The target is a polyketide cyclase from Streptomyces.

Target sequence: MTVEVLPPDVRDEWEASWYRERLDDPALLDQAVVVVVGGSRHMVVPRGGRRRGGALSVGDVAVIWLLRDALAGLEGFPDVRVRWATHPDSCHAIEWGDPVPNTDDDRVRGRYFGYSDRAIVAYAEEMASREQ

Starting minibinder: ESPLKDLSDEEVETLEAFLREAGRDPQKADRLLESMLVKRFGSKEKAREMMAKVAQAFQKYGLGEGASREEIREVLSKV

Folding the sequences together gives this model.
Amino acid sequence: MTVEVLPPDVRDEWEASWYRERLDDPALLDQAVVVVVGGSRHMVVPRGGRRRGGALSVGDVAVIWLLRDALAGLEGFPDVRVRWATHPDSCHAIEWGDPVPNTDDDRVRGRYFGYSDRAIVAYAEEMASREQ
Amino acid sequence: ESPLKDLSDEEVETLEAFLREAGRDPQKADRLLESMLVKRFGSKEKAREMMAKVAQAFQKYGLGEGASREEIREVLSKV
């Protein structure tokens, strides 16, 4: 299993478009990279503007140190660290930036990830409608 | 034979702390586990390898906050 860090290309446009619609500062995407793990591509967006940090779920623990080390050398990804899961229903993760809020409050989390107020409201309305 | 057989009481206490902190303060949990394993294995490279194996074992068997010392020793004896 290998880990690569690549600039985004056309294959990543769906994920880039998702962030562009939601980030308060879409210019952060100019500094985003794509992490490739076992052929799966994941866009990671640096800290900046309102965005205090981010996280990437890790399904295969065997590559976790390669992932951590690959991101730790990049500008915009301070304090890259591992969050270890201790239950089979959760995944290990690589996190960067300020500590991720330990809360279920979507507004607090959305502000941490640097999403616009409009995006946060839209997400909250979407989640409320799914409960019905 | 597991490289994590015959854990000391101090090592088990650190693993208890790791399990408490993993969901509350992931950086502290990571530092606790790394420090213990560096001391035990003598290198950061080997410690990182073993951290992944320890975490995988705890994840697989669902050991969380409140796991007994006996459960911790038993799970890691299988690593």

All structures and outcomes here are computed: a prediction of the interface, and no laboratory measurement, decides how each candidate fares.

The first candidate carries Q27L in helix 2 of the binder, and it ranks lower than its parent, the starting design. Leucine rests against target R81 just as glutamine does, so it gains no new partner, while binder M51 loses its contact with target W84. That loss may contribute to the result. The parent is kept.

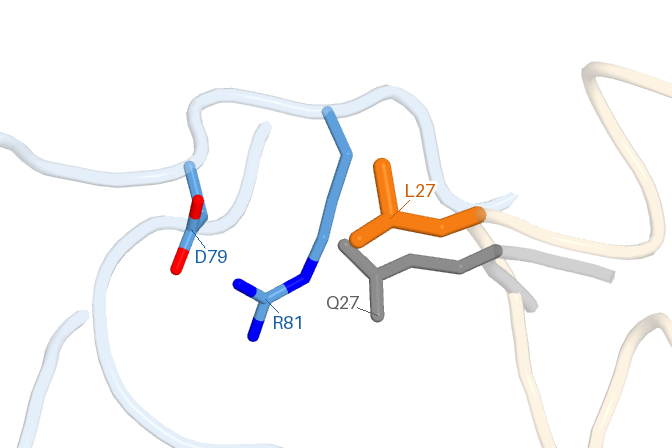
Q27L beside target D79 and R81, with the old side chain in gray, the new one in orange and target residues in blue. Dashes in these pictures mark polar contacts in a single prediction; only those that persist from model to model count as bonds in the text.

For G62F, in a binder loop, the predicted effect is strongly negative. The parent's glycine only grazes target T86, H87 and P88, and with phenylalanine the binder can no longer be placed reliably. The ring may be too bulky for this spot, or the loop may need glycine's backbone freedom.

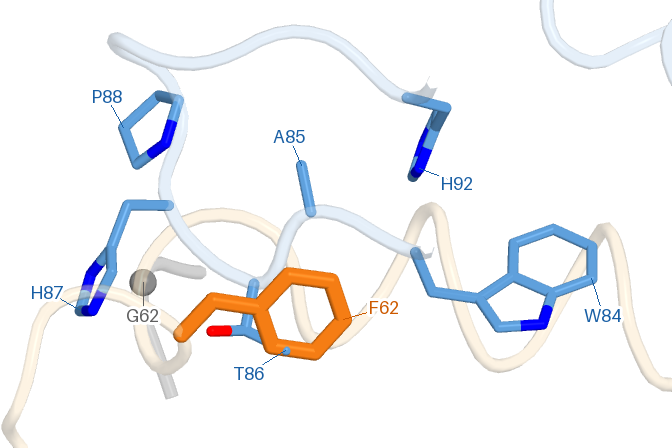
G62F laid onto the parent's pose, with target W84 through P88 and H92.

G62E puts an acidic side chain at the same position and comes out far behind in the prediction. Again no dependable complex emerges. Since an aromatic and a charged residue fare alike, the likely problem is the loss of glycine itself, which fits spaces and backbone angles that other residues cannot. Binder G62 stays.

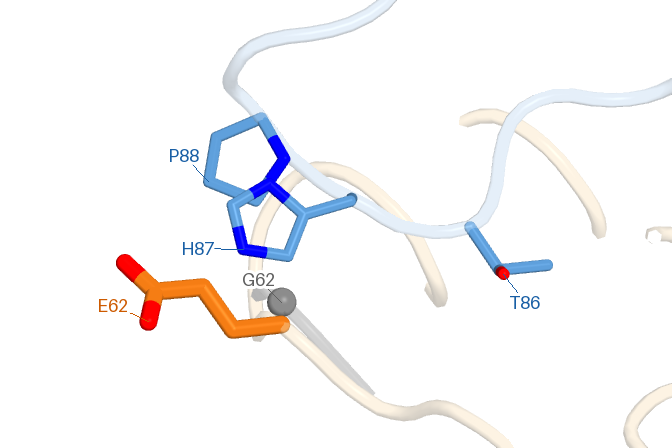
G62E with target T86, H87 and P88.

Q56E, in binder helix 3, leaves the ranking essentially unchanged. Glutamine and glutamate are nearly the same shape, and both lie against target V61, which suggests that this contact depends little on the charge at the tip. The substitution is not carried forward.

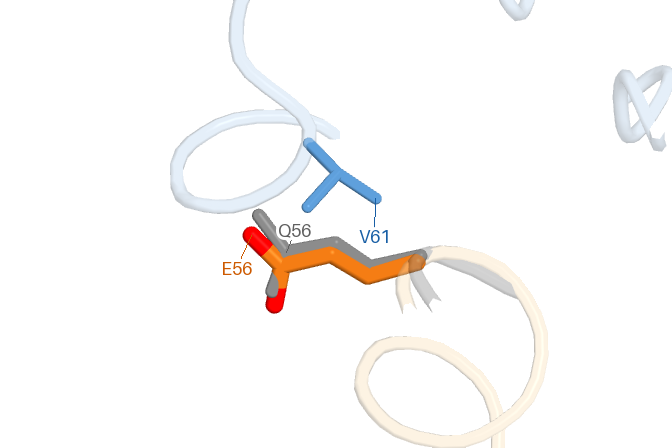
Q56E next to target V61.

A52M, also in helix 3, comes out ahead in the prediction. Alanine hardly reaches target V61, W65 and W84, whereas methionine settles against V61, A62, I64 and W65 on the target helix. A long, flexible, nonpolar side chain plausibly fills space that alanine leaves open over this hydrophobic patch. Binder L63 also gains a hydrogen bond with target T86, backbone to backbone. This candidate becomes the parent.

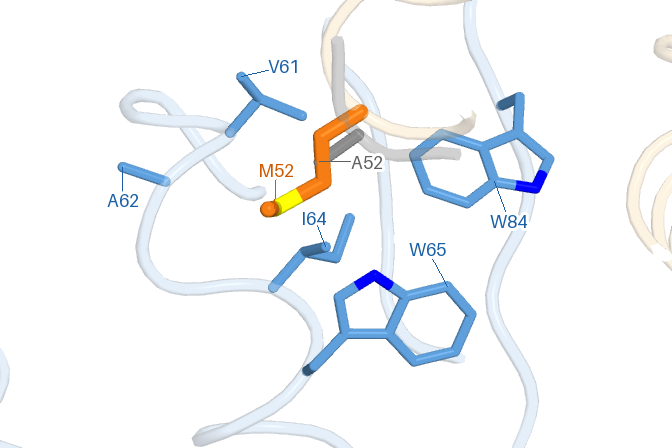
A52M among target V61, A62, I64, W65 and W84.

With F18Y in binder helix 1, the candidate ranks far lower than the new parent. Phenylalanine lies against target W84, and the tyrosine version has no reliably predicted position on the target. The only addition is a hydroxyl group, so the site may lack either room for it or a hydrogen-bonding partner.

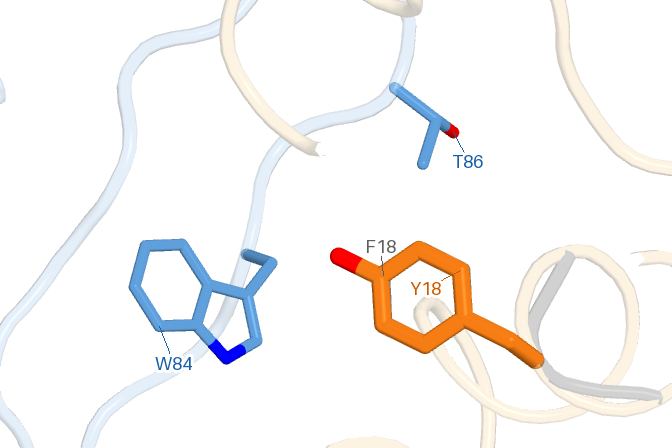
F18Y superimposed on the parent's pose, with target W84 and T86.

The predicted effect of F18Q is strongly negative as well. A flexible amide replaces the ring that meets target W84, and the binder's placement becomes uncertain. Both replacements bring polarity to this position, so a reasonable inference is that it needs a wholly nonpolar side chain. The parent keeps F18.

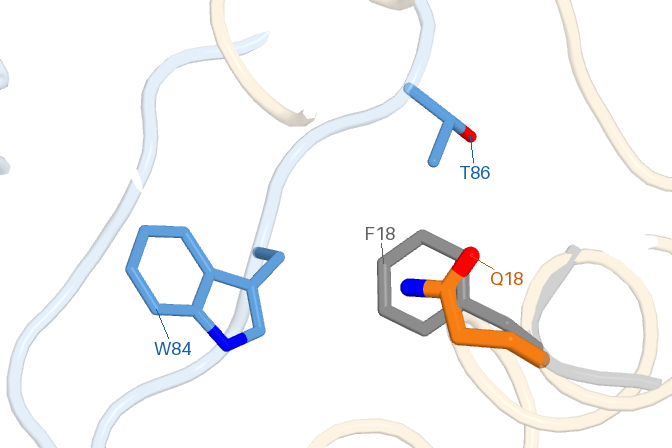
F18Q laid onto the parent's pose, near target W84 and T86.

R48I, in binder helix 3, falls far behind in the prediction. In the parent, R48 leans on target W65 and hydrogen-bonds to it through its own backbone, while sitting near the like charge of target R68. Isoleucine removes that possible repulsion, yet no convincing complex results. A short, branched, nonpolar residue may be a poor substitute for arginine's reach and polar tip.

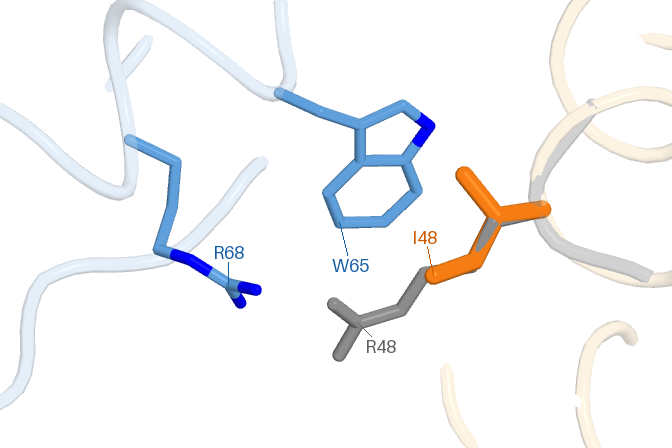
R48I overlaid on the parent's pose, with target W65 and R68.

Q59V+K60W changes neighboring residues of helix 3, and the pair ranks much lower. Binder Q59 contacts target A85 and H92, with hydrogen bonds to H92 and the backbone of S90, while binder K60 only brushes target P88. The candidate cannot be positioned with confidence. Valine has no amide to make those bonds, which is a plausible cause, but its effect cannot be separated from that of the bulky tryptophan.

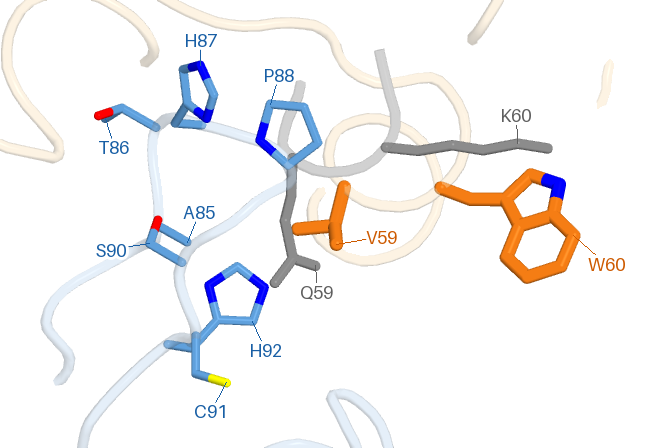
Q59V+K60W with target residues including A85, P88, S90 and H92.

F58N, in the same helix, has a large negative predicted effect. Phenylalanine makes only glancing contact with target T86 and H87, yet with asparagine the binding arrangement is no longer well defined. The target contacts do not explain so large a change; the ring may help hold the binder's own fold together.

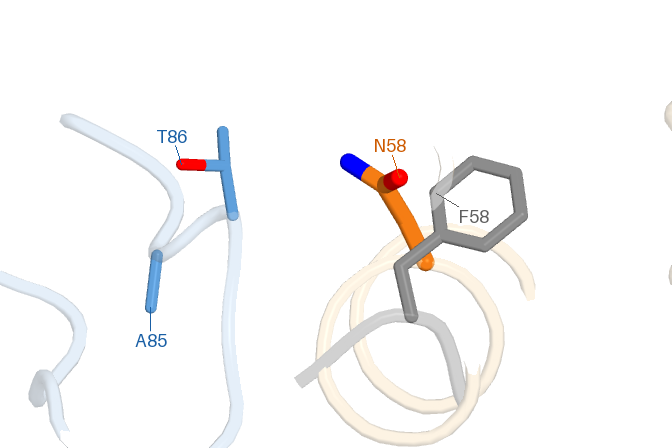
F58N near target A85 and T86.

D30L+R48V, spanning binder helices 2 and 3, comes out behind in the prediction. The binder adopts a different pose. Its D30 hydrogen bond to target W84 is gone, and leucine finds no lasting partner. Binder position 48 leaves target W65, with valine instead touching target Y123 and M127 and making a backbone hydrogen bond to R130. These contacts apparently do not make up for the original ones, though neither substitution can be blamed alone.

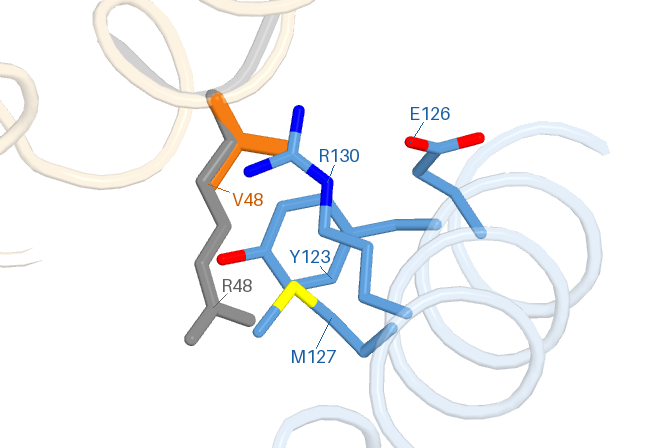
R48V with target Y123, E126, M127 and R130, the parent binder laid onto the candidate's pose.

M52Y ranks far below the parent. Methionine fits against target V61, A62, I64 and W65, but tyrosine yields no trustworthy placement. Alongside the result for alanine, this suggests that the patch rewards added size only when the side chain can adapt to it, which a rigid ring with a polar tip may not do. Binder M52 is retained.

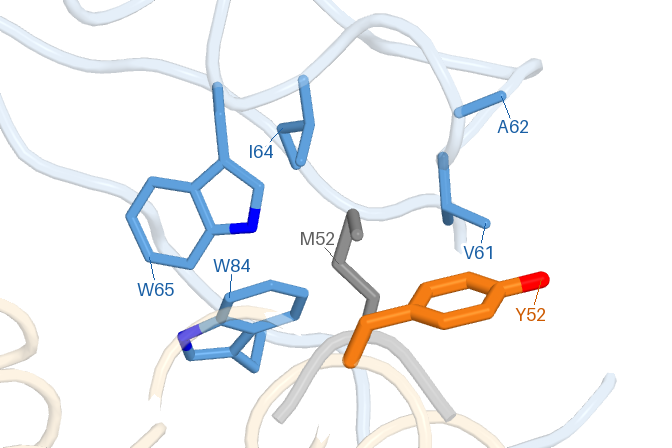
M52Y with target V61, A62, I64, W65 and W84.

For F58Y, the predicted effect is strongly negative. Phenylalanine skims target T86 and H87, and tyrosine skims only T86. Elsewhere, binder F18 gains contact with target T86, but binder Q59 loses target A85 and binder L63 loses its backbone bond to target T86. As with asparagine, a polar group here may disturb the packing that presents neighboring binder residues to the target loop.

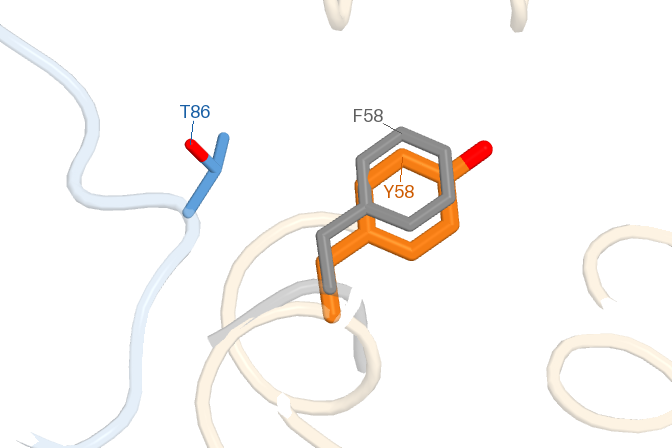
F58Y beside target T86.

P26I, in binder helix 2, comes out far behind in the prediction. Proline sits against target R83, and with isoleucine the predicted complex is unreliable. Both residues are nonpolar, so proline's compact ring, or its restraint on the backbone at the start of the helix, is probably what matters.

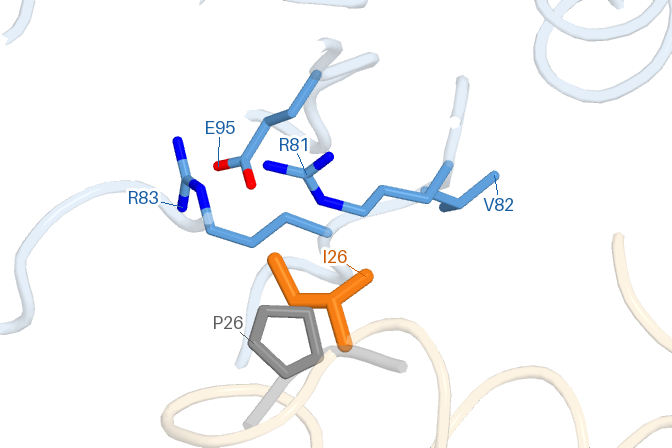
P26I with target R81, V82, R83 and E95.

D30N, further along helix 2, ranks higher than the parent. Asparagine keeps the hydrogen bond to target W84 and adds one to the backbone of target V82. Aspartate's side chain normally only accepts hydrogen bonds, whereas the similarly sized amide can also donate, which likely suits the backbone of this target strand. The parent now carries A52M+D30N.

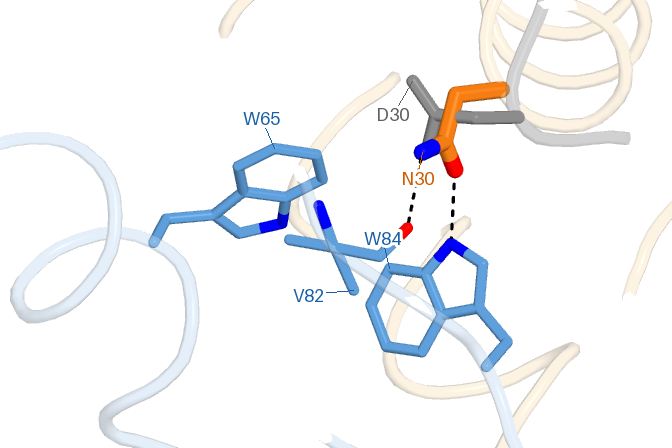
D30N among target W65, V82 and W84.

Q27L+M51E alters helices 2 and 3 together, and the predicted effect is positive. Binder L27 touches target D79 as well as R81. Binder M51 lies on target W65 and W84; glutamate keeps the W84 contact, adds a hydrogen bond to it and forms a salt bridge with target R68. Binder P26 also reaches target R81, while binder N30 gives up its bond to target W84. Binder R48 loses its backbone bond to target W65 and is no longer close to target R68.

Charge pairing is an attractive explanation, especially since Q27L alone ranks lower. That comparison uses a different parent, however, and M51E is never tried alone, so the credit belongs to the pair. Both substitutions join the parent.

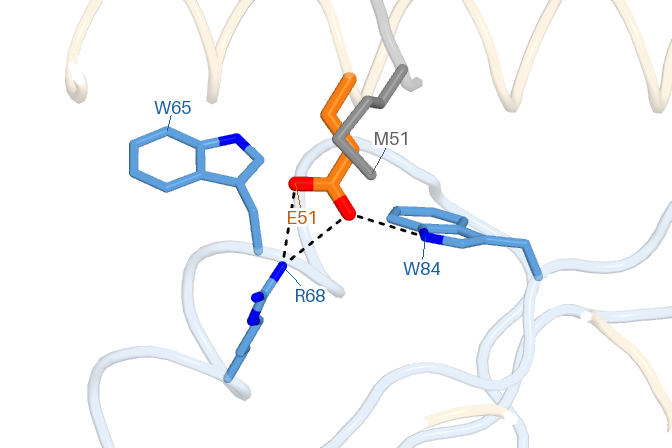
M51E with target W65, R68 and W84.

D25N, in a binder loop, comes out about level with the parent. Neither residue holds a steady contact with the target. Elsewhere, binder E51 trades its salt bridge with target R68 for contact with target W65, and binder R48 again sits near target R68. These shifts have no clear net effect, and the parent stays.

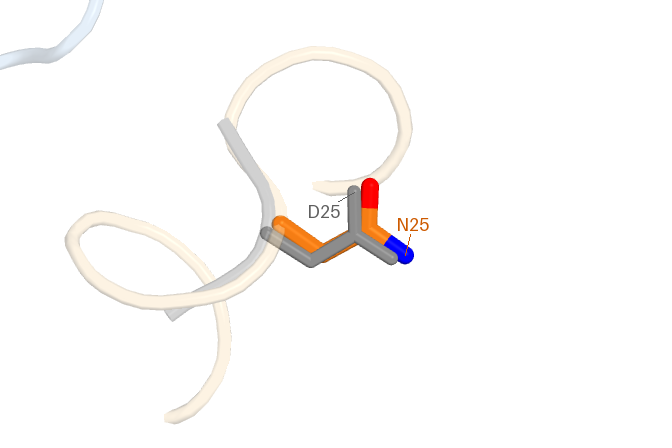
D25N, with no target residue close enough to be drawn.

The predicted effect of R24Y, in binder helix 1, is neutral. Arginine grazes target R83, and tyrosine only grazes R83 and N102, so the position appears peripheral. Binder E51 again exchanges target R68 for W65, while binder R48 regains its backbone bond to target W65 and its proximity to target R68. A candidate can therefore lose the E51 salt bridge without ranking lower. R24Y is not adopted.

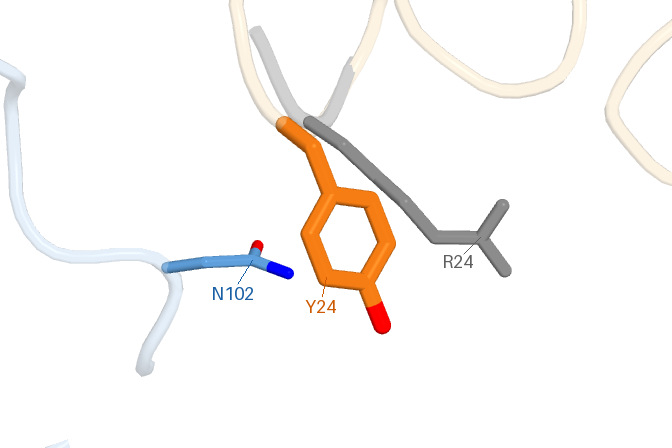
R24Y near target N102.

The best design overall carries Q27L+D30N+M51E+A52M. It ranks far higher than the starting design, and its interface is predicted with confidence.

Final sequence: ESPLKDLSDEEVETLEAFLREAGRDPLKANRLLESMLVKRFGSKEKAREMEMKVAQAFQKYGLGEGASREEIREVLSKV

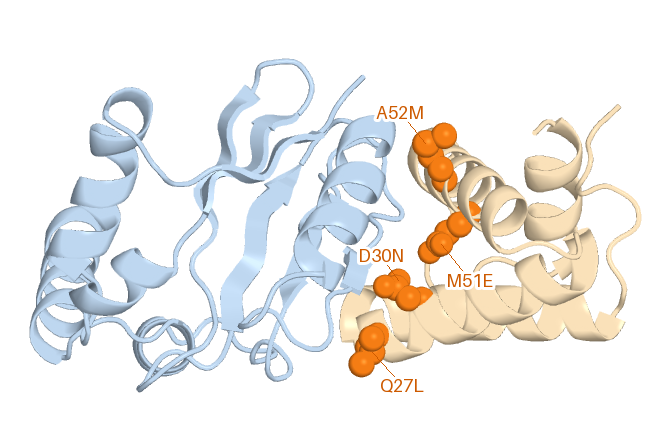
The whole final complex, with the target in pale blue, the binder in pale orange and side chains that differ from the start as orange spheres.

The predictions favor a binder built around target W84, with phenylalanine at binder position 18, a small alanine at 55 and a hydrogen-bonding glutamate at 51. On the target helix, they favor a flexible nonpolar side chain at binder position 52, where methionine meets target V61 in the final complex; binder position 56 touches the same residue and accepts glutamine or glutamate. The charged part of that helix is met by opposite charges, with binder E34 and E51 pairing with target R68, and binder R48 with target D69.

Along the target strand, the favored residues are proline at binder position 26, against target R81 and R83, and asparagine at binder position 30, bonded to the backbone of target V82. Binder G23 adds a backbone bond to target R83. Binder L27 covers target D79 and R81, but is favored only in the candidate that also brings E51. Further along, binder Q59 supplies the amide that bonds to target S90 and H92.

The predictions disfavor polar groups at binder positions 18 and 58, a side chain in place of G62, tyrosine at 52, and isoleucine at 26 or 48. They also disfavor the paired substitutions that make binder positions 30 and 48, or 59 and 60, hydrophobic. Light contact with the target does not make a position free to change: binder positions 24 and 25 tolerate the substitutions tried, whereas F58 and G62 are best left as they are.